# Designing a nanobody against a DUF1949 domain-containing protein

The target is a DUF1949 domain-containing protein from Acetobacteraceae.

Target sequence, possibly a single domain: GGLVRAYGGTAAECLRTAPSRPLVPMCGLTFHCGFSEHALMRARLLAMDATIEAETFGADGVDLRITLPQAREEEARARITDITRGQAVIRVVEDPDPETH

Starting nanobody, numbered sequentially along the chain: QVQLVESGGGLVQAGGSLRLSCAASGITFSRYDMAWYRQDPGKQRALVARITEFGTIQYDDSVKGRFTISRDNAKNTVHLQMNSLKPEDTAVYYCNADNFFLGANYWGQGTQVTVSS

Folding the sequences together gives this model.
């Protein structure tokens, strides 16, 4: 639920609990890039409305964890590949152990 | 069932070394960030060292240069080589496996490390 603007002239002063639905299917990607690539990487991903969920900094670079609409996955992969000159290993976030649940 | 089993703890004199090991089962190990945490009596667990699925490593400042974290994805193990041990390193050490996007977070039972002066 979000805020609902429409009021049908009723006495209900609280919004009904609405089912929560994703507006579009989302995907997660994880990958590692070097420090020299990091600023351009952030700029390009943010420009396509990807969300950077986490960054883990180490001695030789940064792990990025991002989310974006699934329809844009291939575009994001292409940008990451171009920026890292094909060196990044890009992993799609999936439940790798569905039977563990 | 997910299990993380620590080993290698014990009693050691100051200046000595220990190697902690953690064997994981029930997860796709290569897709998890692995870490060692420590817990002092009456305190919350604190990160000691982390190694991500991509091999990116982080250490607490107090252990840099003395401890080395490593992982072996073929054997589903993570290790903590603890050198130049000090009495301040005395704690229960816990193995941790974390997958950020799934929100999956698993802990071992802990192994005691005691460093005598």
């Amino acid at each position: 639920g979000g805020l609902v603007r429409a009021y049908g002239g009723t006495a209900a002063e609280c919004l009904r609990t609405a089912p929560s639905r994703p507006l579009v299917p989302m995907c997660g990607l994880t990958f590692h890039c070097g420090f020299s690539e990091h600023a351009l990487m952030r700029a390009r991903l943010l420009a396509m409305d990807a969300t950077i969920e986490a960054e883990t900094f180490g001695a030789d670079g940064v792990d990025l964890r991002i989310t974006l609409p699934q329809a844009r996955e291939e575009e994001a992969r292409a940008r990451i590949t171009d920026i890292t000159r094909g060196q990044a290993v890009i992993r799609v976030v999936e439940d790798p152990d569905p039977e563990t649940h | 069932q997910v299990q993380l089993v620590e080993s290698g703890g014990g009693l050691v004199q100051a200046g000595g070394s220990l190697r902690l090991s953690c064997a994981a089962s029930g997860i796709t190990f290569s897709r998890y960030d692995m870490a060692w945490y420590r817990q002092d009596p009456g305190k919350q667990r604190a990160l000691v060292a982390r190694i991500t699925e991509f091999g990116t490593i982080q250490y607490d400042d107090s252990v840099k240069g003395r401890f080395t974290i490593s992982r072996d994805n073929a054997k589903n193990t993570v290790h903590l080589q603890m050198n130049s041990l000090k009495p301040e390193d005395t704690a229960v050490y816990y193995c941790n496996a974390d997958n950020f996007f799934l929100g999956a977070n698993y802990w071992g039972q802990g192994t005691q490390v005691t460093v005598s002066s």

Every structure here is a computed model, and every binding outcome is a prediction drawn from those models.

## Round 1: T28R+F100Y+L102R

Carrying T28R+F100Y+L102R, the binder is predicted to attach far less firmly. In the starting design, T28 in CDR1 hydrogen-bonds to target P96 and D97. In CDR3, F100 rests against target E53, A54 and R65, and L102 against target D95 and P96. Arginines might seem to suit the nearby aspartates, but the variant cannot be placed reliably, and no single change can be blamed. The starting design remains the running best.

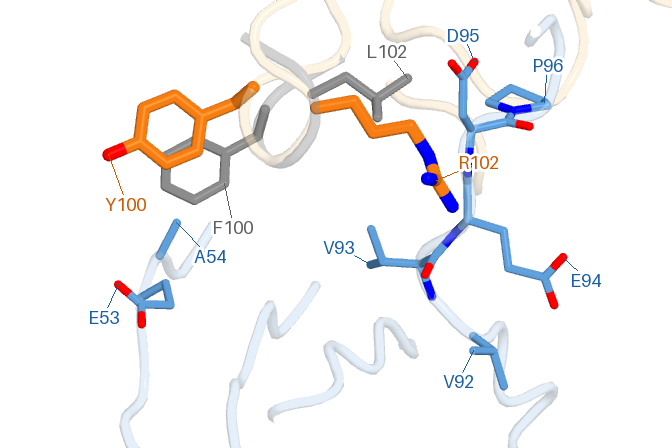
L102R and F100Y laid onto the earlier pose near target E53, A54, D95 and P96, with old side chains gray, new ones orange and target residues blue. These views use one predicted model apiece and draw its polar contacts as dashes; the text goes by what most predictions agree on, which may be fewer bonds.

## Round 2: F54T+Q58H+F101M

Under F54T+Q58H+F101M, the interface is expected to become much weaker. In CDR2, F54 lies against target T30, F31, H32, D63 and R91, while Q58 hydrogen-bonds to the backbone of target F57. Binder F101 covers target T30, E53, R65, T67 and V93. Removing two well-packed rings is a plausible cause, though the variant has no dependable pose to inspect. We discard it.

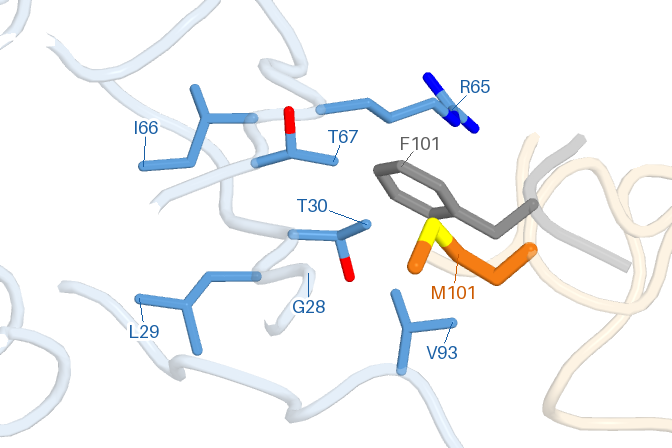
F101M laid onto the earlier pose, near target T30, R65, T67 and V93.

## Round 3: F100Y

Our model estimates that F100Y alone sharply diminishes binding. Tyrosine adds only a hydroxyl to the binder ring beside target E53, A54 and R65, yet the complex no longer models convincingly. The hydroxyl may lack room or a hydrogen-bond partner. This change could account for round 1, although that does not clear the two arginines. We keep the starting design.

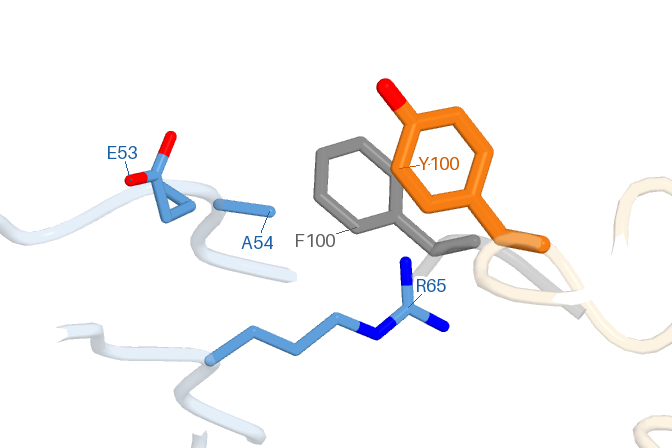
F100Y beside target E53, A54 and R65.

## Round 4: N99Y

The N99Y mutation is predicted to boost affinity for the target. N99 in CDR3 makes no consistent contact, whereas tyrosine lies along target V93, E94 and P96 and hydrogen-bonds to the E94 backbone. Binder Y32 also comes to rest on target P96, while binder T28, F100 and F101 each give up a packing contact.

The gain likely comes from a side chain that can both cover nonpolar surface and satisfy an exposed backbone group. This variant becomes the running best.

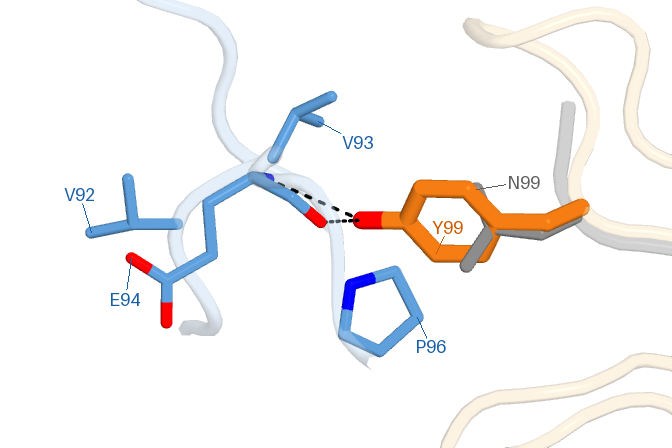
N99Y near target V93, E94 and P96, with the old binder laid onto the new pose.

## Round 5: Y99R

The modelled interface after Y99R is plausibly far less stable. Arginine still touches target P96, but loses the packing against V93 and E94 and the backbone hydrogen bond. The salt bridge from binder D98 to target R5 also disappears, along with some packing by binder F100 and F101. Despite the acidic target residues nearby, a flexible positive chain seems a poor substitute for the ring. Y99 stays.

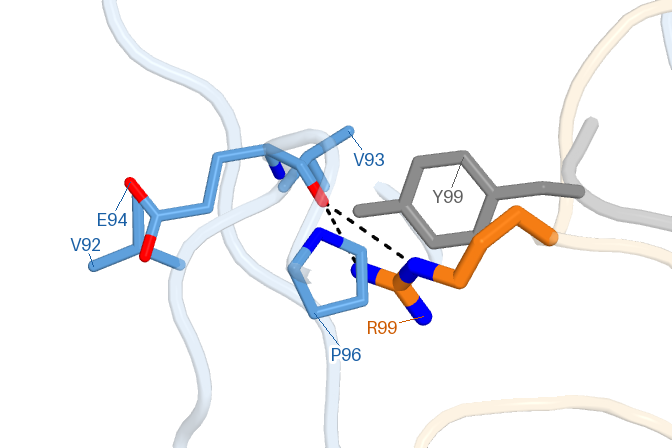
Y99R beside target V93, E94 and P96.

## Round 6: L102R

Carrying L102R, the binder is expected to attach less firmly. Leucine rests against target D95, while arginine forms a salt bridge with it and reaches target V93 and P96. Binder T52, E53 and F100 gain contacts too. However, binder T28 loses its hydrogen bond to the target P96 backbone, and binder R31 and Y32 lose their packing against that proline. An exposed salt bridge is often worth little, and here it apparently cannot repay the loosening of CDR1. We keep L102.

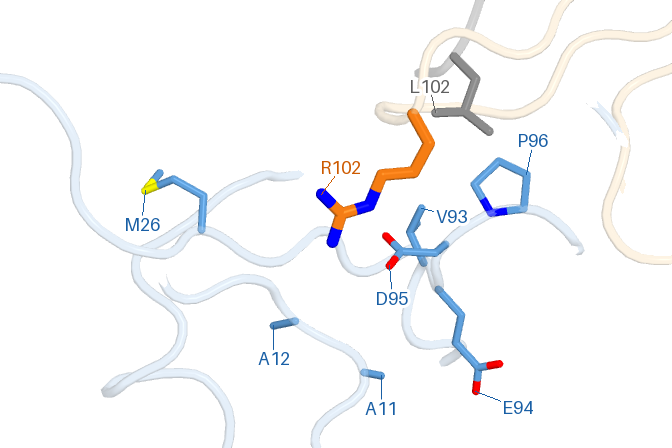
L102R beside target V93, D95 and P96.

## Round 7: Y32A+T56V+Y99P

Under Y32A+T56V+Y99P, the interface is predicted to become far weaker, and no credible complex emerges. Binder Y32 and Y99 both lean on target P96, and they hydrogen-bond to target D97 and E94 respectively. Binder T56 in CDR2 hydrogen-bonds to target H32 and D63, which the similarly shaped valine cannot do. All three changes remove a hydroxyl, and proline also constrains the CDR3 backbone, so the cause is ambiguous. None is kept.

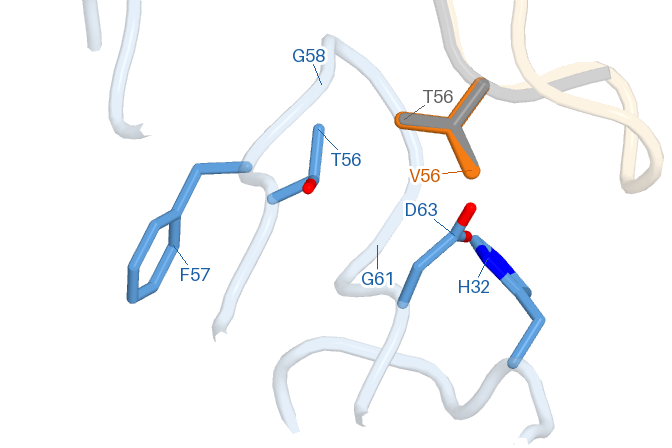
T56V laid onto the earlier pose, near target H32, T56 and D63.

## Round 8: D98E+F100I+F101L

Our model estimates that D98E+F100I+F101L boosts binding. In CDR3, E98 preserves the salt bridge to target R5. Binder I100 retains target R5 and R65 but drops A6, and binder L101 touches target E53, R65 and V93 just as phenylalanine does. Elsewhere, binder Q58 gains a hydrogen bond to the target V4 backbone, and binder L102 meets target E94.

Smaller aliphatic groups may fit better against the target's long charged side chains, or glutamate's extra reach may help. We cannot apportion the credit, and all three changes enter the running best.

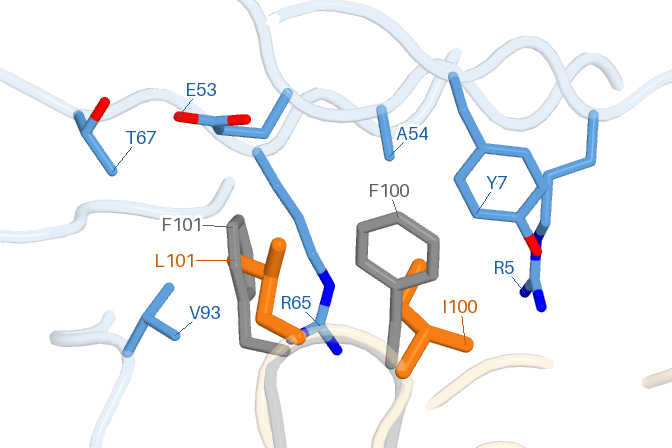
F101L and F100I near target R5, E53, R65 and V93.

## Round 9: Y99N+I100F+L101F

The Y99N+I100F+L101F mutations are predicted to severely compromise affinity. They restore the starting residues at these binder positions, leaving only E98. N99 merely grazes target P96 and loses the E94 hydrogen bond, while binder Y32 and L102 each lose a contact. The phenylalanines reach additional target residues, including Y7 and T30, without rescuing the design. Given round 4, the missing tyrosine probably explains part of the fall. The round 8 design stands.

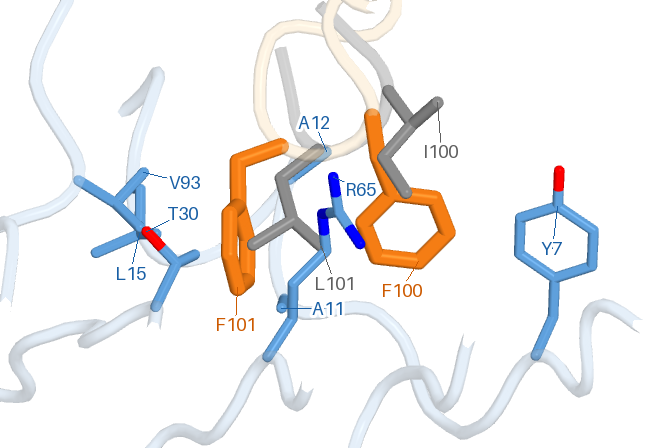
L101F and I100F near target Y7, T30, R65 and V93.

## Round 10: S30A+Y32A+Y99V

The interface after S30A+Y32A+Y99V is plausibly much less stable, as the prediction settles on no trustworthy arrangement. Binder S30 only brushes target R91, so it has little direct contact to lose. Replacing both tyrosines that meet target P96 with small nonpolar groups is the likelier cause, though it is not isolated. The running best is unchanged.

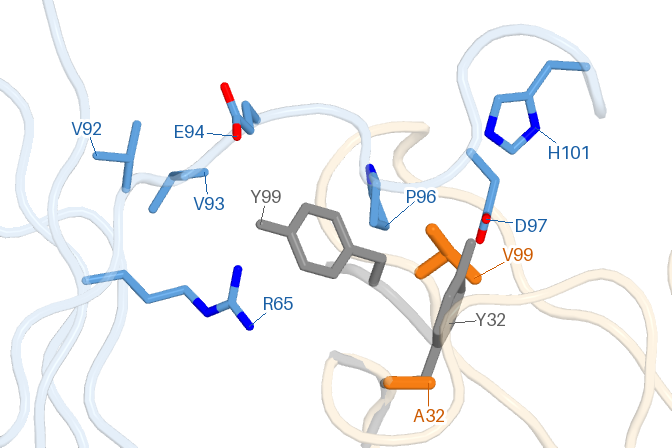
Y99V and Y32A laid onto the earlier pose, near target E94, P96 and D97.

## Round 11: I27R+R31Y+I100G

Carrying I27R+R31Y+I100G, the binder is predicted to hold the target far less firmly. In CDR1, I27 hardly reaches target D97, but R31 lies against target R91 and P96 and hydrogen-bonds to the V92 backbone. Tyrosine would relieve the repulsion from target R91 while possibly sacrificing that bond. Glycine at binder position 100 leaves no side chain to meet target R5 and R65. Without a reliable pose these explanations remain guesses, and we drop the variant.

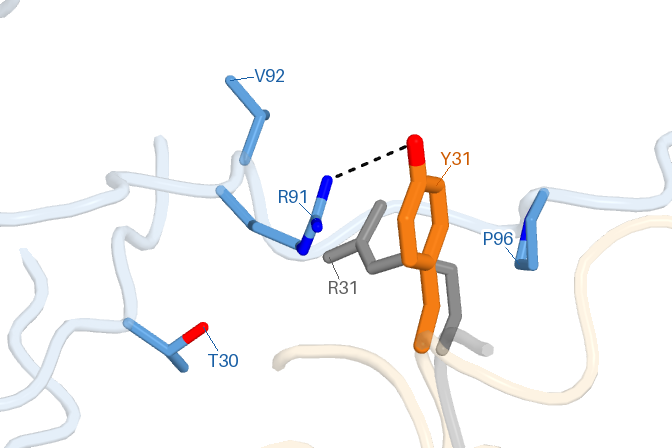
R31Y near target R91, V92 and P96.

## Round 12: T28Y

Under T28Y, the interface is expected to become much weaker. Binder T28 hydrogen-bonds to the target P96 backbone and to D97, using both its side chain and its main chain. Tyrosine makes no lasting contact, and the binder shifts: its R31 and Y32 leave target P96, and its V2 leaves target T100. The position appears to need a hydroxyl held close to the backbone, where tyrosine's sits at the far end of a ring. T28 stays.

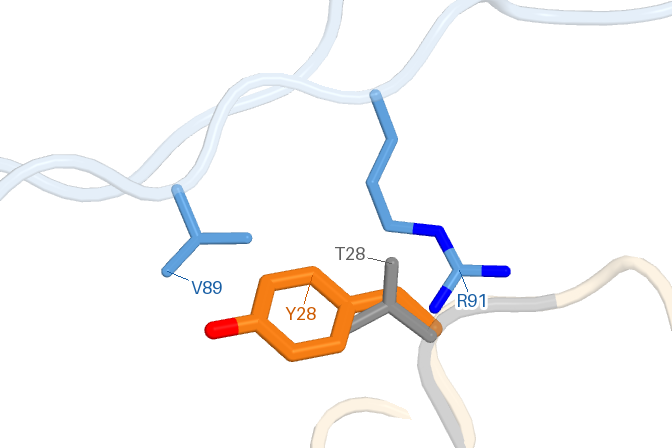
T28Y near target V89 and R91, with the old binder laid onto the new pose.

## Round 13: Y99W

Our model estimates that Y99W diminishes binding. Tryptophan spreads across target V93, E94, D95 and P96, more residues than tyrosine touches, but lacks the hydrogen bond to the E94 backbone. The salt bridge from binder D33 to target R5 is lost, as are the framework contacts of binder V2 and L47. Together with the other variants at position 99, this suggests that a ring helps and that tyrosine's size and hydroxyl suit the site best. We keep Y99.

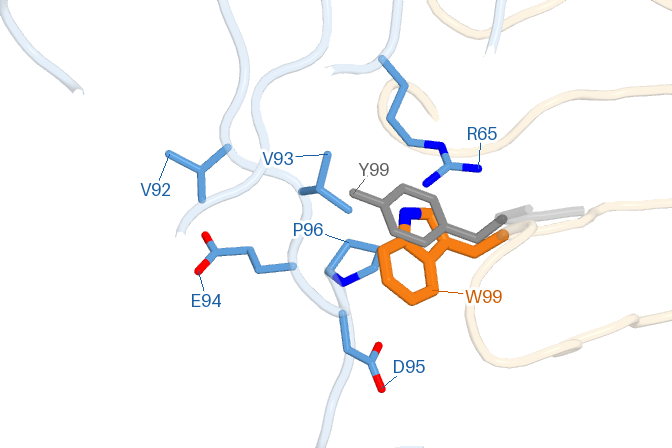
Y99W beside target V93, E94, D95 and P96.

## Round 14: G26Y+F54L+Y106D

The G26Y+F54L+Y106D mutations are predicted to compromise affinity heavily, leaving the binder's placement uncertain. The backbone of G26 in CDR1 hydrogen-bonds to target T100, an arrangement that a bulky side chain could disturb. Leucine may cover less of the patch around target F31 and H32 than binder F54 does. Y106 in CDR3 only skims target T100 and H101. As in round 2, F54 is suspect but is not tested alone. Nothing carries forward.

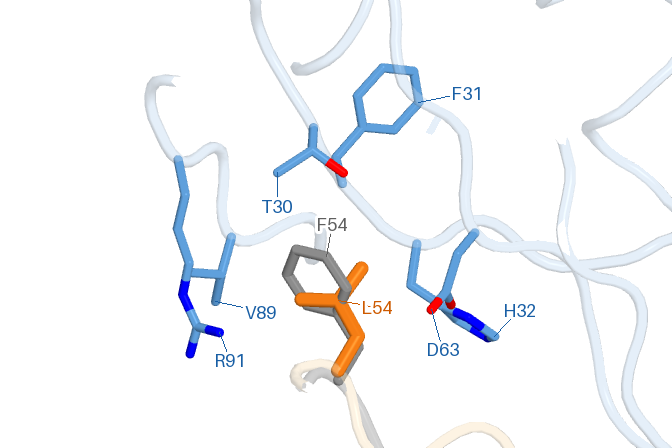
F54L laid onto the earlier pose, near target T30, F31, H32, D63 and R91.

## Round 15: Y32F+Y99I+Y106K

The modelled interface after Y32F+Y99I+Y106K is plausibly far less stable. At binder position 32, phenylalanine keeps a ring but lacks the hydroxyl to bond with target D97. At 99, isoleucine offers neither ring nor hydroxyl to target E94 and P96, while lysine adds charge at the interface's edge. No well-defined complex results, so we cannot separate these effects. All three tyrosines stay.

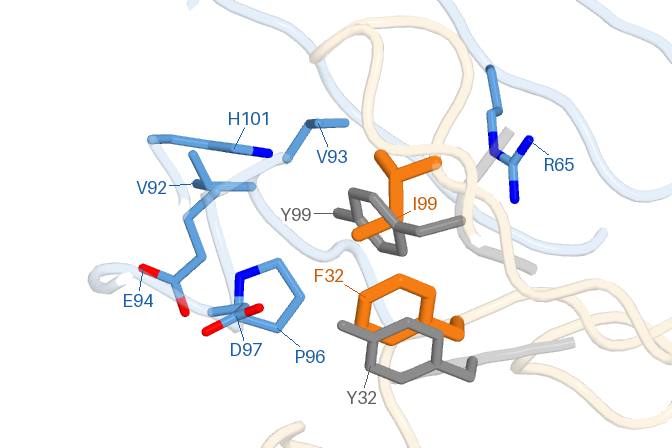
Y99I and Y32F near target E94, P96 and D97.

## Round 16: L101Q

Carrying L101Q, the binder is expected to attach far less firmly. Glutamine still touches target R65 and V93 but loses E53. Binder D33 loses its salt bridge to target R5, and binder V2 and L47 lose their contacts with target T100 and L3. Although two of its neighbors are charged, position 101 seems to meet mainly their hydrocarbon portions, which would suit leucine or phenylalanine better than an amide. We retain L101.

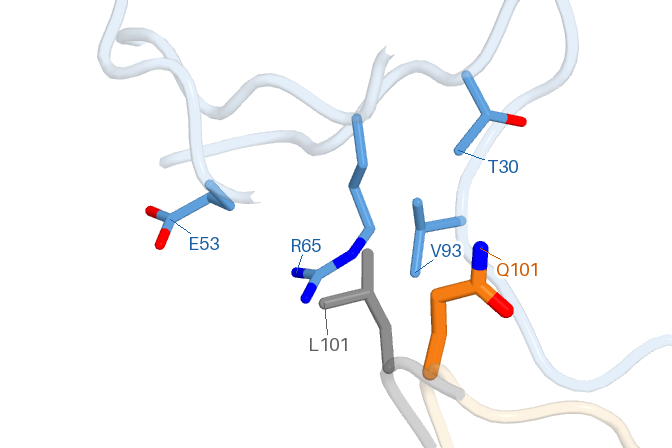
L101Q beside target E53, R65 and V93.

## What the target wants from a binder

The overall best is the round 8 design, which carries D98E+N99Y+F100I+F101L. It is predicted to bind far better than the starting nanobody, with a confidently modelled interface.

Final sequence: QVQLVESGGGLVQAGGSLRLSCAASGITFSRYDMAWYRQDPGKQRALVARITEFGTIQYDDSVKGRFTISRDNAKNTVHLQMNSLKPEDTAVYYCNAEYILLGANYWGQGTQVTVSS

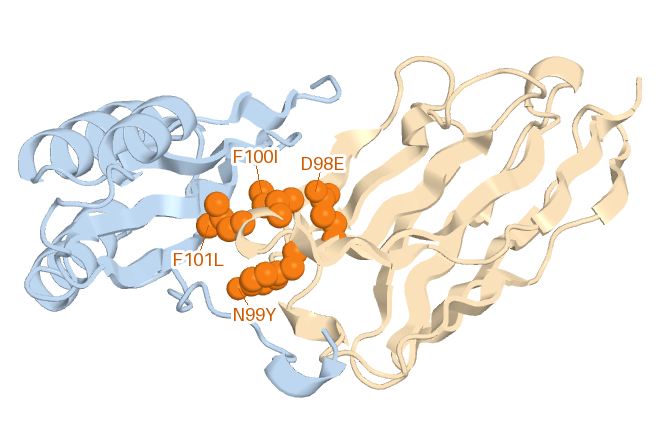
The final complex, with the target pale blue, the binder pale orange and the side chains that differ from the start as orange spheres.

The predictions favor a binder that holds target V92 through D97 with ring packing and hydrogen bonds, several of them to the backbone. Single changes support tyrosine at binder position 99, the compact threonine at 28 and leucine over arginine at 102. Binder R31 and Y32 complete this grip, though neither is tested alone.

Around target R5, E53, R65 and V93, the predictions favor nonpolar side chains at binder positions 100 and 101, with acidic residues at 33 and 98 pairing with target R5. In CDR2, the best model keeps F54 against the patch around target F31, threonines at 52 and 56 bonded to target D63, and binder E53 paired with target R65 and R91. The evidence for these CDR2 positions comes only from contacts and combined changes.

The predictions argue against a bulky ring at binder position 28, added polar groups at 100 or 101, and arginine at 99 or 102 despite the acidic surface nearby. They also disfavor changes that gain local contacts while loosening the hold on target P96 or R5.